Interviewer: An exposed isoleucine, flanked by acidic residues, marks this site on a Kurthia protein, the transcription regulator PadR N-terminal domain-containing protein.

The target sequence: MFVKLFILGILSKKNFHPYMILKIFERVVEIDPSFKISDGKLYYHFDSLLKKNYITAVETVALENRPDKTVYTITESGQQYLRDLIYQSFDNILLTNVQSLYIPILFLDYVKLDQVVIILDEVIVRESQRIGTIERVAEHPELTNIAHLQLIFSHASKSYDDNLTWLAQLRDSLKKHLQSTTERKKEPGTEQK

The starting minibinder, 91 residues long: SKEEAAELVKDLLSMAKGDKKLKRRVVKILRYLGYFADDDNKEELQKALDKLQEVADAGDSDDEAFEKAAKDVQAVLEKSGAFEKYFKKLQ

Structure prediction before any mutation:
């Protein structure tokens, strides 16, 4: 689920208390309101990760005039779970919801990009074939005279083509990044980020 | 194009080198590309894909056998027009 992935990804970058994670998550919702969840649901997932030892307390700070604020960090098992969640997000993509990749993309530094590229290659070819199947169904003689069904098929086909193009652009961008990184490895002392 | 198809297969083989799970994923990718093959070549393509699957399942590190079988699948995909149709779909 994207909420757990987000919490783990943010804590991989820096140690935070839960309130700061909530505030950062609100910025994602500003970009795409479909990610909106209740604060209580975010804290529930946070507590679930804590119980499973994917995150752990680093310190509890009792500050004057403020409630205690515990700072958390990701554990080694949490880092492995984050990698698994990122790969699963790409494996499980549906062309009806490519926005499900928006959060995993923020944390690609934590996974092997060559594996993400090959997963995208499979997804792109698979979904290209599926679109062709949908187009053949839409052309079935029993359905061609039903205008509202043809409108649904037309909208779905155009939406899927656009999302497929976007996935191909993402795959190409990651391949270019891999080529750039490979070239930098041949020049010791120039590795960054 | 023929250059794009060759680069795709080359990249897939490079990524799958020494990795049985990735070899199986390459087989899936090439099998999905078979959707775009003309009907005249689908039986030949199926036989080539079945051979590639067998090699992927049998050898844990036999990269040379896998590459040879994958090149056979690539040749049928090229002959069948599958790559041309696939790349046209993306543009």
């Amino acid at each position: 689920m994207f909420v757990k992935l987000f919490i783990l990804g943010i804590l991989s970058k820096k140690n935070f208390h839960p309130y700061m994670i909530l505030k950062i998550f609100e910025r994602v919702v500003e970009i795409d309101p479909s990610f909106k969840i209740s604060d209580g649901k975010l804290y529930y997932h946070f507590d679930s990760l804590l119980k499973k030892n994917y995150i752990t307390a680093v310190e509890t700070v009792a500050l004057e005039n403020r409630p205690d604020k515990t700072v958390y960090t990701i554990t080694e098992s949490g880092q492995q779970y984050l990698r698994d969640l990122i790969y699963q997000s790409f494996d499980n993509i549906l062309l009806t919801n490519v926005q499900s990749l928006y959060i995993p993309i923020l944390f690609l530094d934590y996974v092997k990009l060559d594996q993400v590229v090959i997963i995208l290659d499979e997804v792109i070819v698979r979904e290209s074939q599926r679109i062709g199947t949908i187009e053949r169904v839409a052309e079935h003689p029993e359905l061609t005279n039903i205008a509202h069904l043809q409108l649904i098929f037309s909208h779905a086909s155009k939406s899927y083509d656009d999302n497929l193009t976007w996935l191909a652009q993402l795959r190409d961008s990651l391949k270019k990044h891999l080529q750039s990184t490979t070239e930098r490895k041949k020049e010791p002392g120039t590795e960054q980020k | 194009s023929k250059e794009e198809a060759a680069e795709l297969v080359k990249d897939l083989l490079s990524m799958a080198k020494g990795d049985k799970k990735l070899k199986r994923r390459v087989v899936k990718i090439l099998r999905y590309l078979g959707y775009f093959a003309d009907d005249d070549n689908k039986e030949e393509l199926q036989k080539a894909l079945d051979k590639l699957q067998e090699v992927a399942d049998a050898g844990d590190s036999d990269d040379e056998a896998f590459e040879k079988a994958a090149k056979d699948v690539q040749a049928v995909l090229e002959k069948s027009g599958a790559f041309e149709k696939y790349f046209k779909k993306l543009q």

How are changes judged?

Designer: Structures and binding effects alike are computed rather than measured.

Interviewer: The first design makes R25P and L90P. Binder Arg25 forms salt bridges with target Asp91 and Glu122 and lies against Ile118 and Ile119; binder Leu90 meets target Ile124 and Leu164. Where does it land relative to the start?

Designer: Far below it in the predictions, with no reliable pose. Prolines probably distort helices 2 and 5, besides removing those side chains.

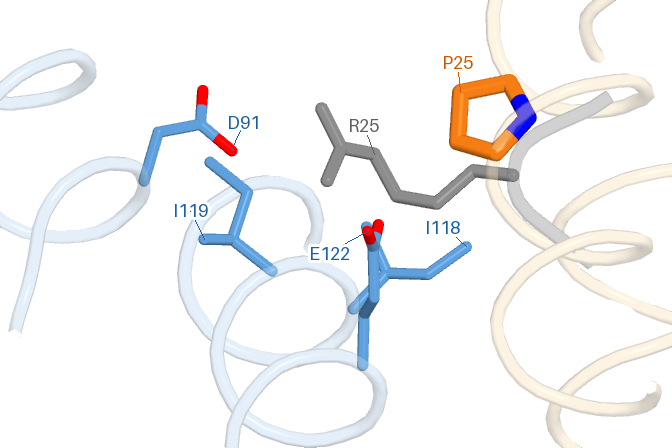
R25P overlaid on the earlier pose near target Asp91 and Glu122, with the old side chain gray, the new orange and target residues blue. Dashes in these pictures mark polar contacts in a single prediction; the description keeps to bonds found in a majority of the models.

Interviewer: Binder Asp11 pairs with target Lys175, and binder Lys28 rests on target Glu122. What do D11L and K28Y do to binding?

Designer: They are predicted to weaken it greatly, leaving placement uncertain. Losing complementary charges may be why.

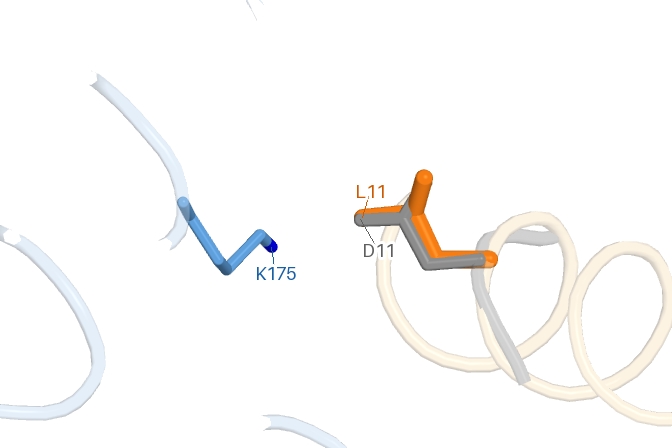
D11L on the earlier pose, beside target Lys175.

Interviewer: Is R25H alone favorable, replacing the arginine that bridges target Asp91 and Glu122?

Designer: No, it is modelled as strongly unfavorable, without a dependable pose. Histidine, shorter and mostly neutral, probably cannot sustain those salt bridges.

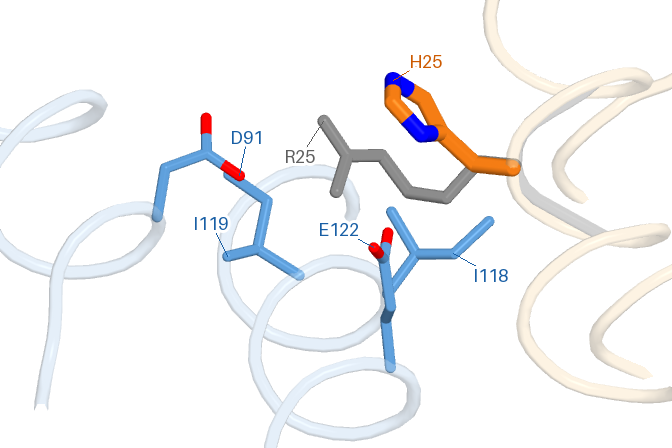
R25H on the earlier pose, near target Asp91 and Glu122.

Interviewer: Are D11N, R25K, I29L and F36W likely to make the binder stickier? They replace the salt-bridging Asp11 and Arg25, plus Ile29, against target Asp121 and Glu122, and Phe36, against target Ser128.

Designer: No, predicted binding falls sharply, and no clear pose emerges. Individually conservative changes may together spoil the fit.

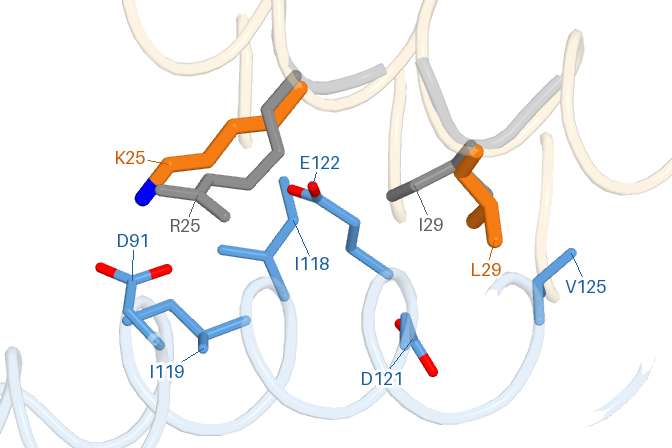
R25K and I29L on the earlier pose, near target Asp91, Asp121 and Glu122.

Interviewer: Suppose D11I and L22Y replace the partners of target Lys175 and Ile118, respectively. Is that an upgrade?

Designer: No, a large computed downgrade, with docking unresolved. The lost charge or tyrosine's bulk could be responsible.

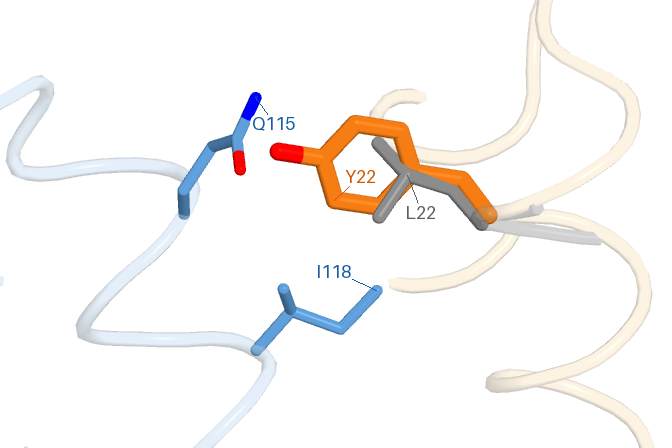
L22Y on the earlier pose, beside target Gln115 and Ile118.

Interviewer: Binder Lys89, in helix 5, touches target Ile131 and pairs with Glu135. Is binding better or worse after K89R?

Designer: Neither; it is expected to be similar, so the start remains the current lead. Arginine keeps those contacts, reaches target Ser128 and Leu164, and pairs with Asp161. Binder Tyr35 loses its hydrogen bond and packing with target Arg136, perhaps offsetting the gain.

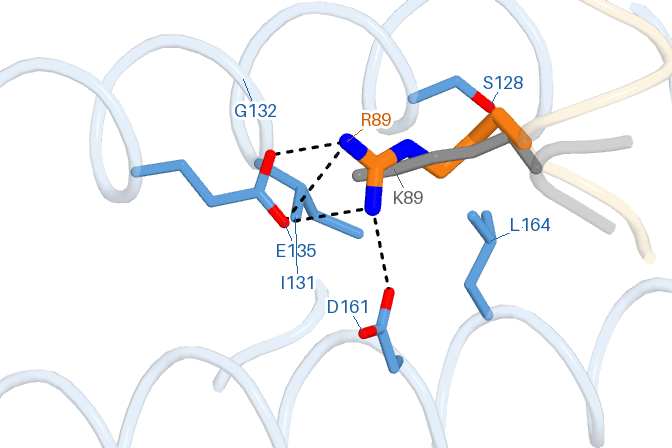
K89R near target Glu135, Asp161 and Leu164.

Interviewer: Where does K89R land together with L12N? Binder Leu12, in helix 1, sits against target Ile118 and Asp121.

Designer: Above the start in predicted binding, so both changes carry forward. Asn12 hydrogen-bonds to target Asp121, and Arg89 makes the same wider contacts. Binder Glu7 gains target Lys175 and Leu8 gains Asp121, while Met15 loses Val117. Since K89R alone is neutral, L12N seems decisive, probably by giving a carboxylate a polar partner.

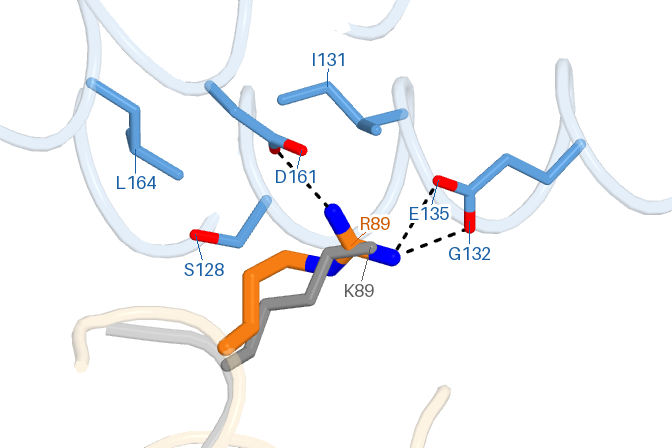
K89R with target Ser128, Glu135 and Asp161.

Interviewer: Binder Met15 now touches target Asp114 and Ile118. What does M15Y do?

Designer: It strengthens modelled binding and joins the current lead. Tyrosine also reaches target Val117 and Leu178, plausibly covering more hydrophobic surface. Elsewhere, binder Asp11 settles against target Lys175 and Leu22 against Gln115, while Arg89 leaves Leu164.

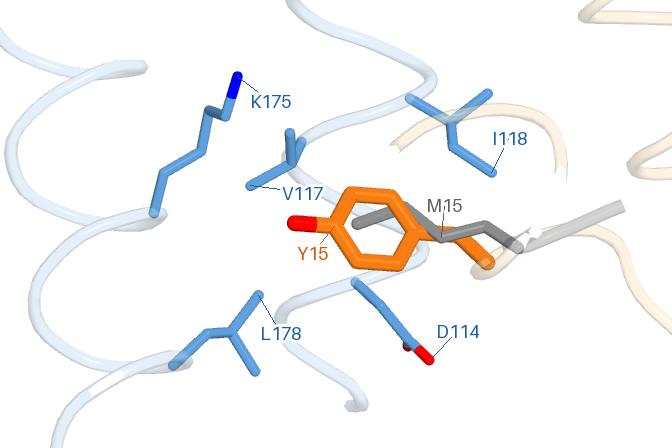
M15Y among target Asp114, Val117, Ile118 and Leu178.

Interviewer: Is L33I favorable, where the binder's helix 2 leucine meets target Val125?

Designer: No, the prediction is unfavorable. Isoleucine still touches Val125, so the contacts don't explain it. Its branching near the backbone may suit the helix less.

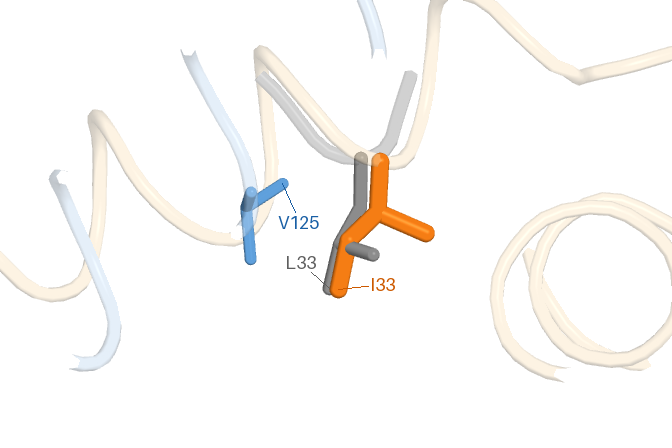
L33I beside target Val125.

Interviewer: Are A5G, Y32D, Y35G and D39P likely to make it stickier? Binder Tyr32 covers target Glu122, Val125 and Arg126, and Tyr35 meets target Gln129. Binder Ala5 and Asp39 have no persistent contact.

Designer: Yes, it is predicted to be stickier, and all four carry forward. Yet Asp32 only grazes target Val125, Arg126 and Gln129, Gly35 skims Gln129, and Gly5 and Pro39 stay unengaged. Binder Leu8 also loosens from target Asp121. These contacts don't explain the gain, and no single change can take credit.

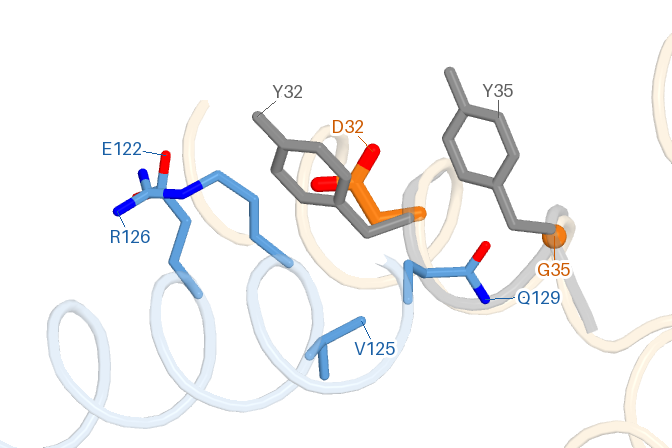
Y32D and Y35G near target Glu122, Val125, Arg126 and Gln129.

Interviewer: Suppose L22R replaces the leucine against target Gln115 and Ile118. An upgrade?

Designer: No, a steep predicted downgrade, with no trustworthy pose. A long, charged side chain probably fits poorly against that isoleucine.

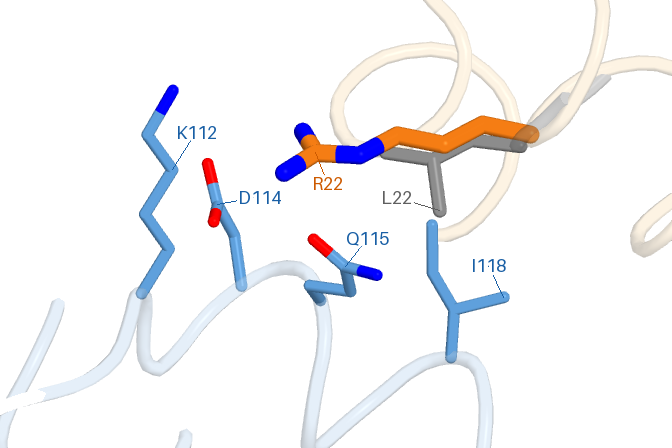
L22R on the earlier pose, near target Lys112, Gln115 and Ile118.

Interviewer: Is binding better or worse after E7K, L8A, L22E and Y86A? Binder Glu7 pairs with target Lys175, Leu8 brushes Asp121, Leu22 meets Gln115 and Ile118, and Tyr86 covers Ile124, Val125 and Ser128.

Designer: Far worse, as computed, and placement is uncertain. Charge repulsion and lost hydrophobic packing could both contribute.

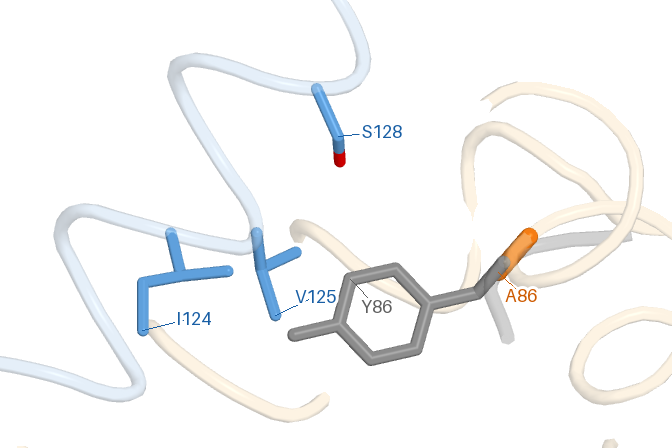
Y86A on the earlier pose, near target Ile124, Val125 and Ser128.

Interviewer: Where does a design with N12L, S14K, Y15M and R89A land? Binder Asn12 hydrogen-bonds to target Asp121, Tyr15 covers the target's Val117 patch, Arg89 meets target Ser128, Glu135 and again Leu164, and Ser14 has no steady partner.

Designer: Below the current lead in predicted binding. Leu12 touches Asp121 without the hydrogen bond, Met15 misses target Leu178, Ala89 loses the salt bridge, and Lys14 stays unengaged. Any of those losses might matter.

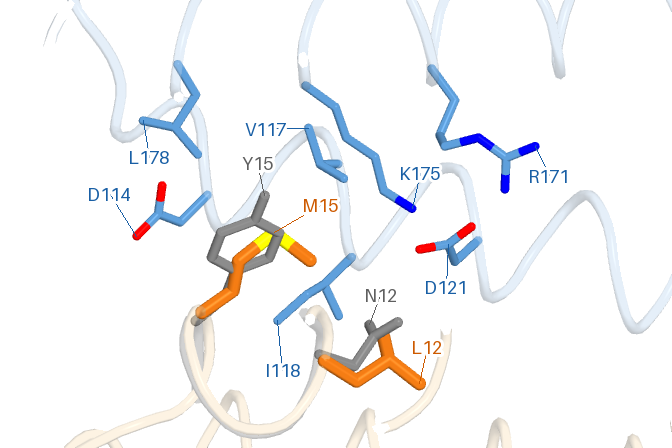
Y15M and N12L near target Val117, Asp121 and Leu178.

Interviewer: What does K51R do? Binder Lys51, in helix 3, makes no lasting target contact.

Designer: Nothing notable; modelled binding holds steady, and the change is not kept. Arginine finds no partner either and preserves the charge.

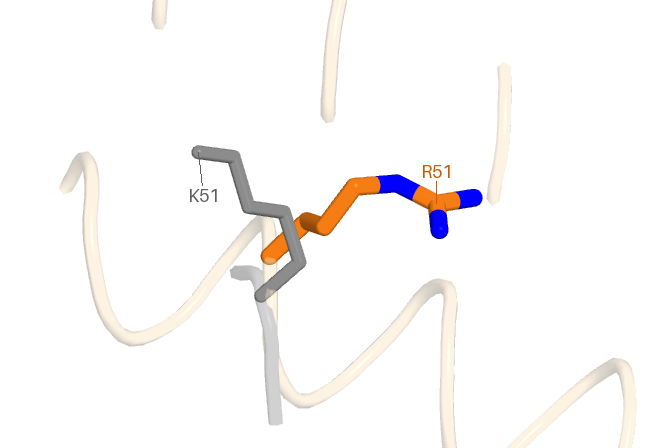
K51R, with no target residue close enough to draw.

Interviewer: Are R25G and R89L favorable? Binder Arg25 pairs with target Asp91 and Glu122, and Arg89 with target Glu135.

Designer: No, they are predicted to be unfavorable. Gly25 hardly reaches target Ile118, and Leu89 keeps only Ser128. Binder Asp32 now rests on target Val125, close to the like-charged Glu122. Lost salt bridges probably hurt, although a pose survives here without Arg25.

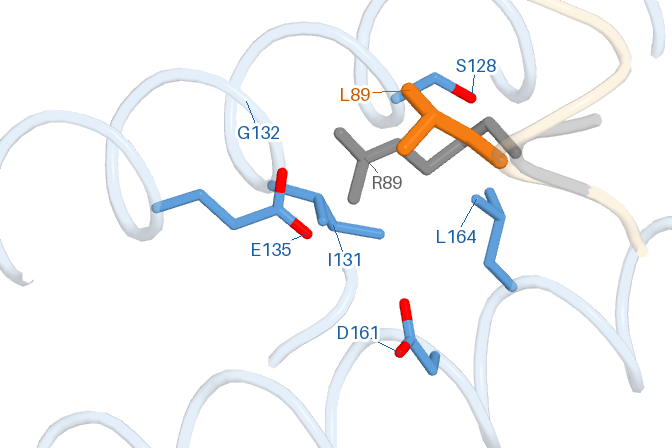
R89L near target Ser128, Glu135 and Leu164.

Interviewer: Are E7K, L8P, Y15Q and F36T likely to make it stickier? Binder Glu7 pairs with target Lys175, Leu8 grazes Asp121, Tyr15 covers the Val117 patch, and Phe36 meets Ser128 and Gln129.

Designer: No, it is expected to be far less sticky, with no settled pose. Proline may disrupt helix 1, compounding a reversed charge and lost aromatic packing.

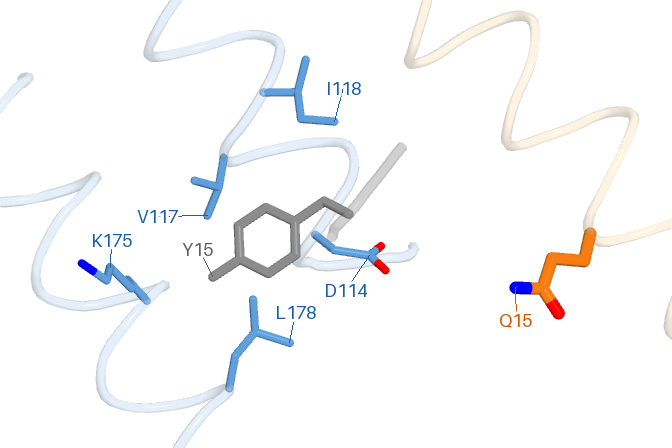
Y15Q on the earlier pose, near target Val117, Ile118 and Leu178.

Interviewer: Suppose L8Y, D11W, D32T and Y86L go in. Binder Leu8 and Asp32 only skim the target, Asp11 pairs with target Lys175, and Tyr86 covers target Ile124, Val125 and Ser128. An upgrade?

Designer: No, a large predicted downgrade. Tyr8 meets target Asp121, Trp11 lies on Lys175 and Gln179, and Thr32 touches Val125 and Arg126, with a backbone hydrogen bond to Gln129. But Asp11's salt bridge is gone and Leu86 keeps only Val125, losses that may outweigh the additions.

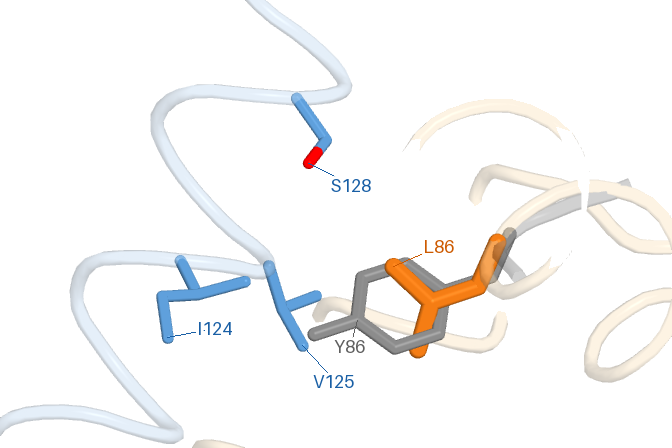
Y86L near target Ile124, Val125 and Ser128.

Interviewer: Which design is best overall?

Designer: The one carrying A5G, L12N, M15Y, Y32D, Y35G, D39P and K89R. It is predicted to bind far better than the start, with a confidently modelled interface.

Its sequence: SKEEGAELVKDNLSYAKGDKKLKRRVVKILRDLGGFADPDNKEELQKALDKLQEVADAGDSDDEAFEKAAKDVQAVLEKSGAFEKYFKRLQ

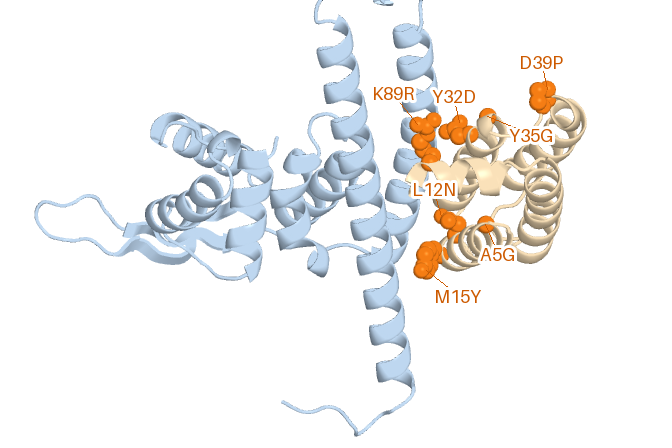
The final complex, target pale blue and binder pale orange, with side chains that differ from the start as orange spheres.

Interviewer: What does this target want from a binder?

Designer: The predictions favor hydrophobic cover along the target helix bearing Ile118, Ile124 and Val125, supplied by binder Tyr15, Leu22, Ile29, Leu33, Phe36, Tyr86 and Leu90. Tyrosine outdoes methionine at 15, and leucine outdoes isoleucine at 33.

Around that strip, they favor matched polar partners: Asn12 for target Asp121, acids at 7 and 11 for target Lys175, Arg25 for target Asp91 and Glu122, Lys28 also for Glu122, and a positive residue at 89 for target Glu135. The binder's tyrosines at 32 and 35 appear dispensable.

They argue against arginine at 22 and histidine at 25. Less certainly, because those changes come in groups, they also disfavor prolines in the contacting helices, smaller residues at 86, and trading salt bridges for hydrophobic bulk.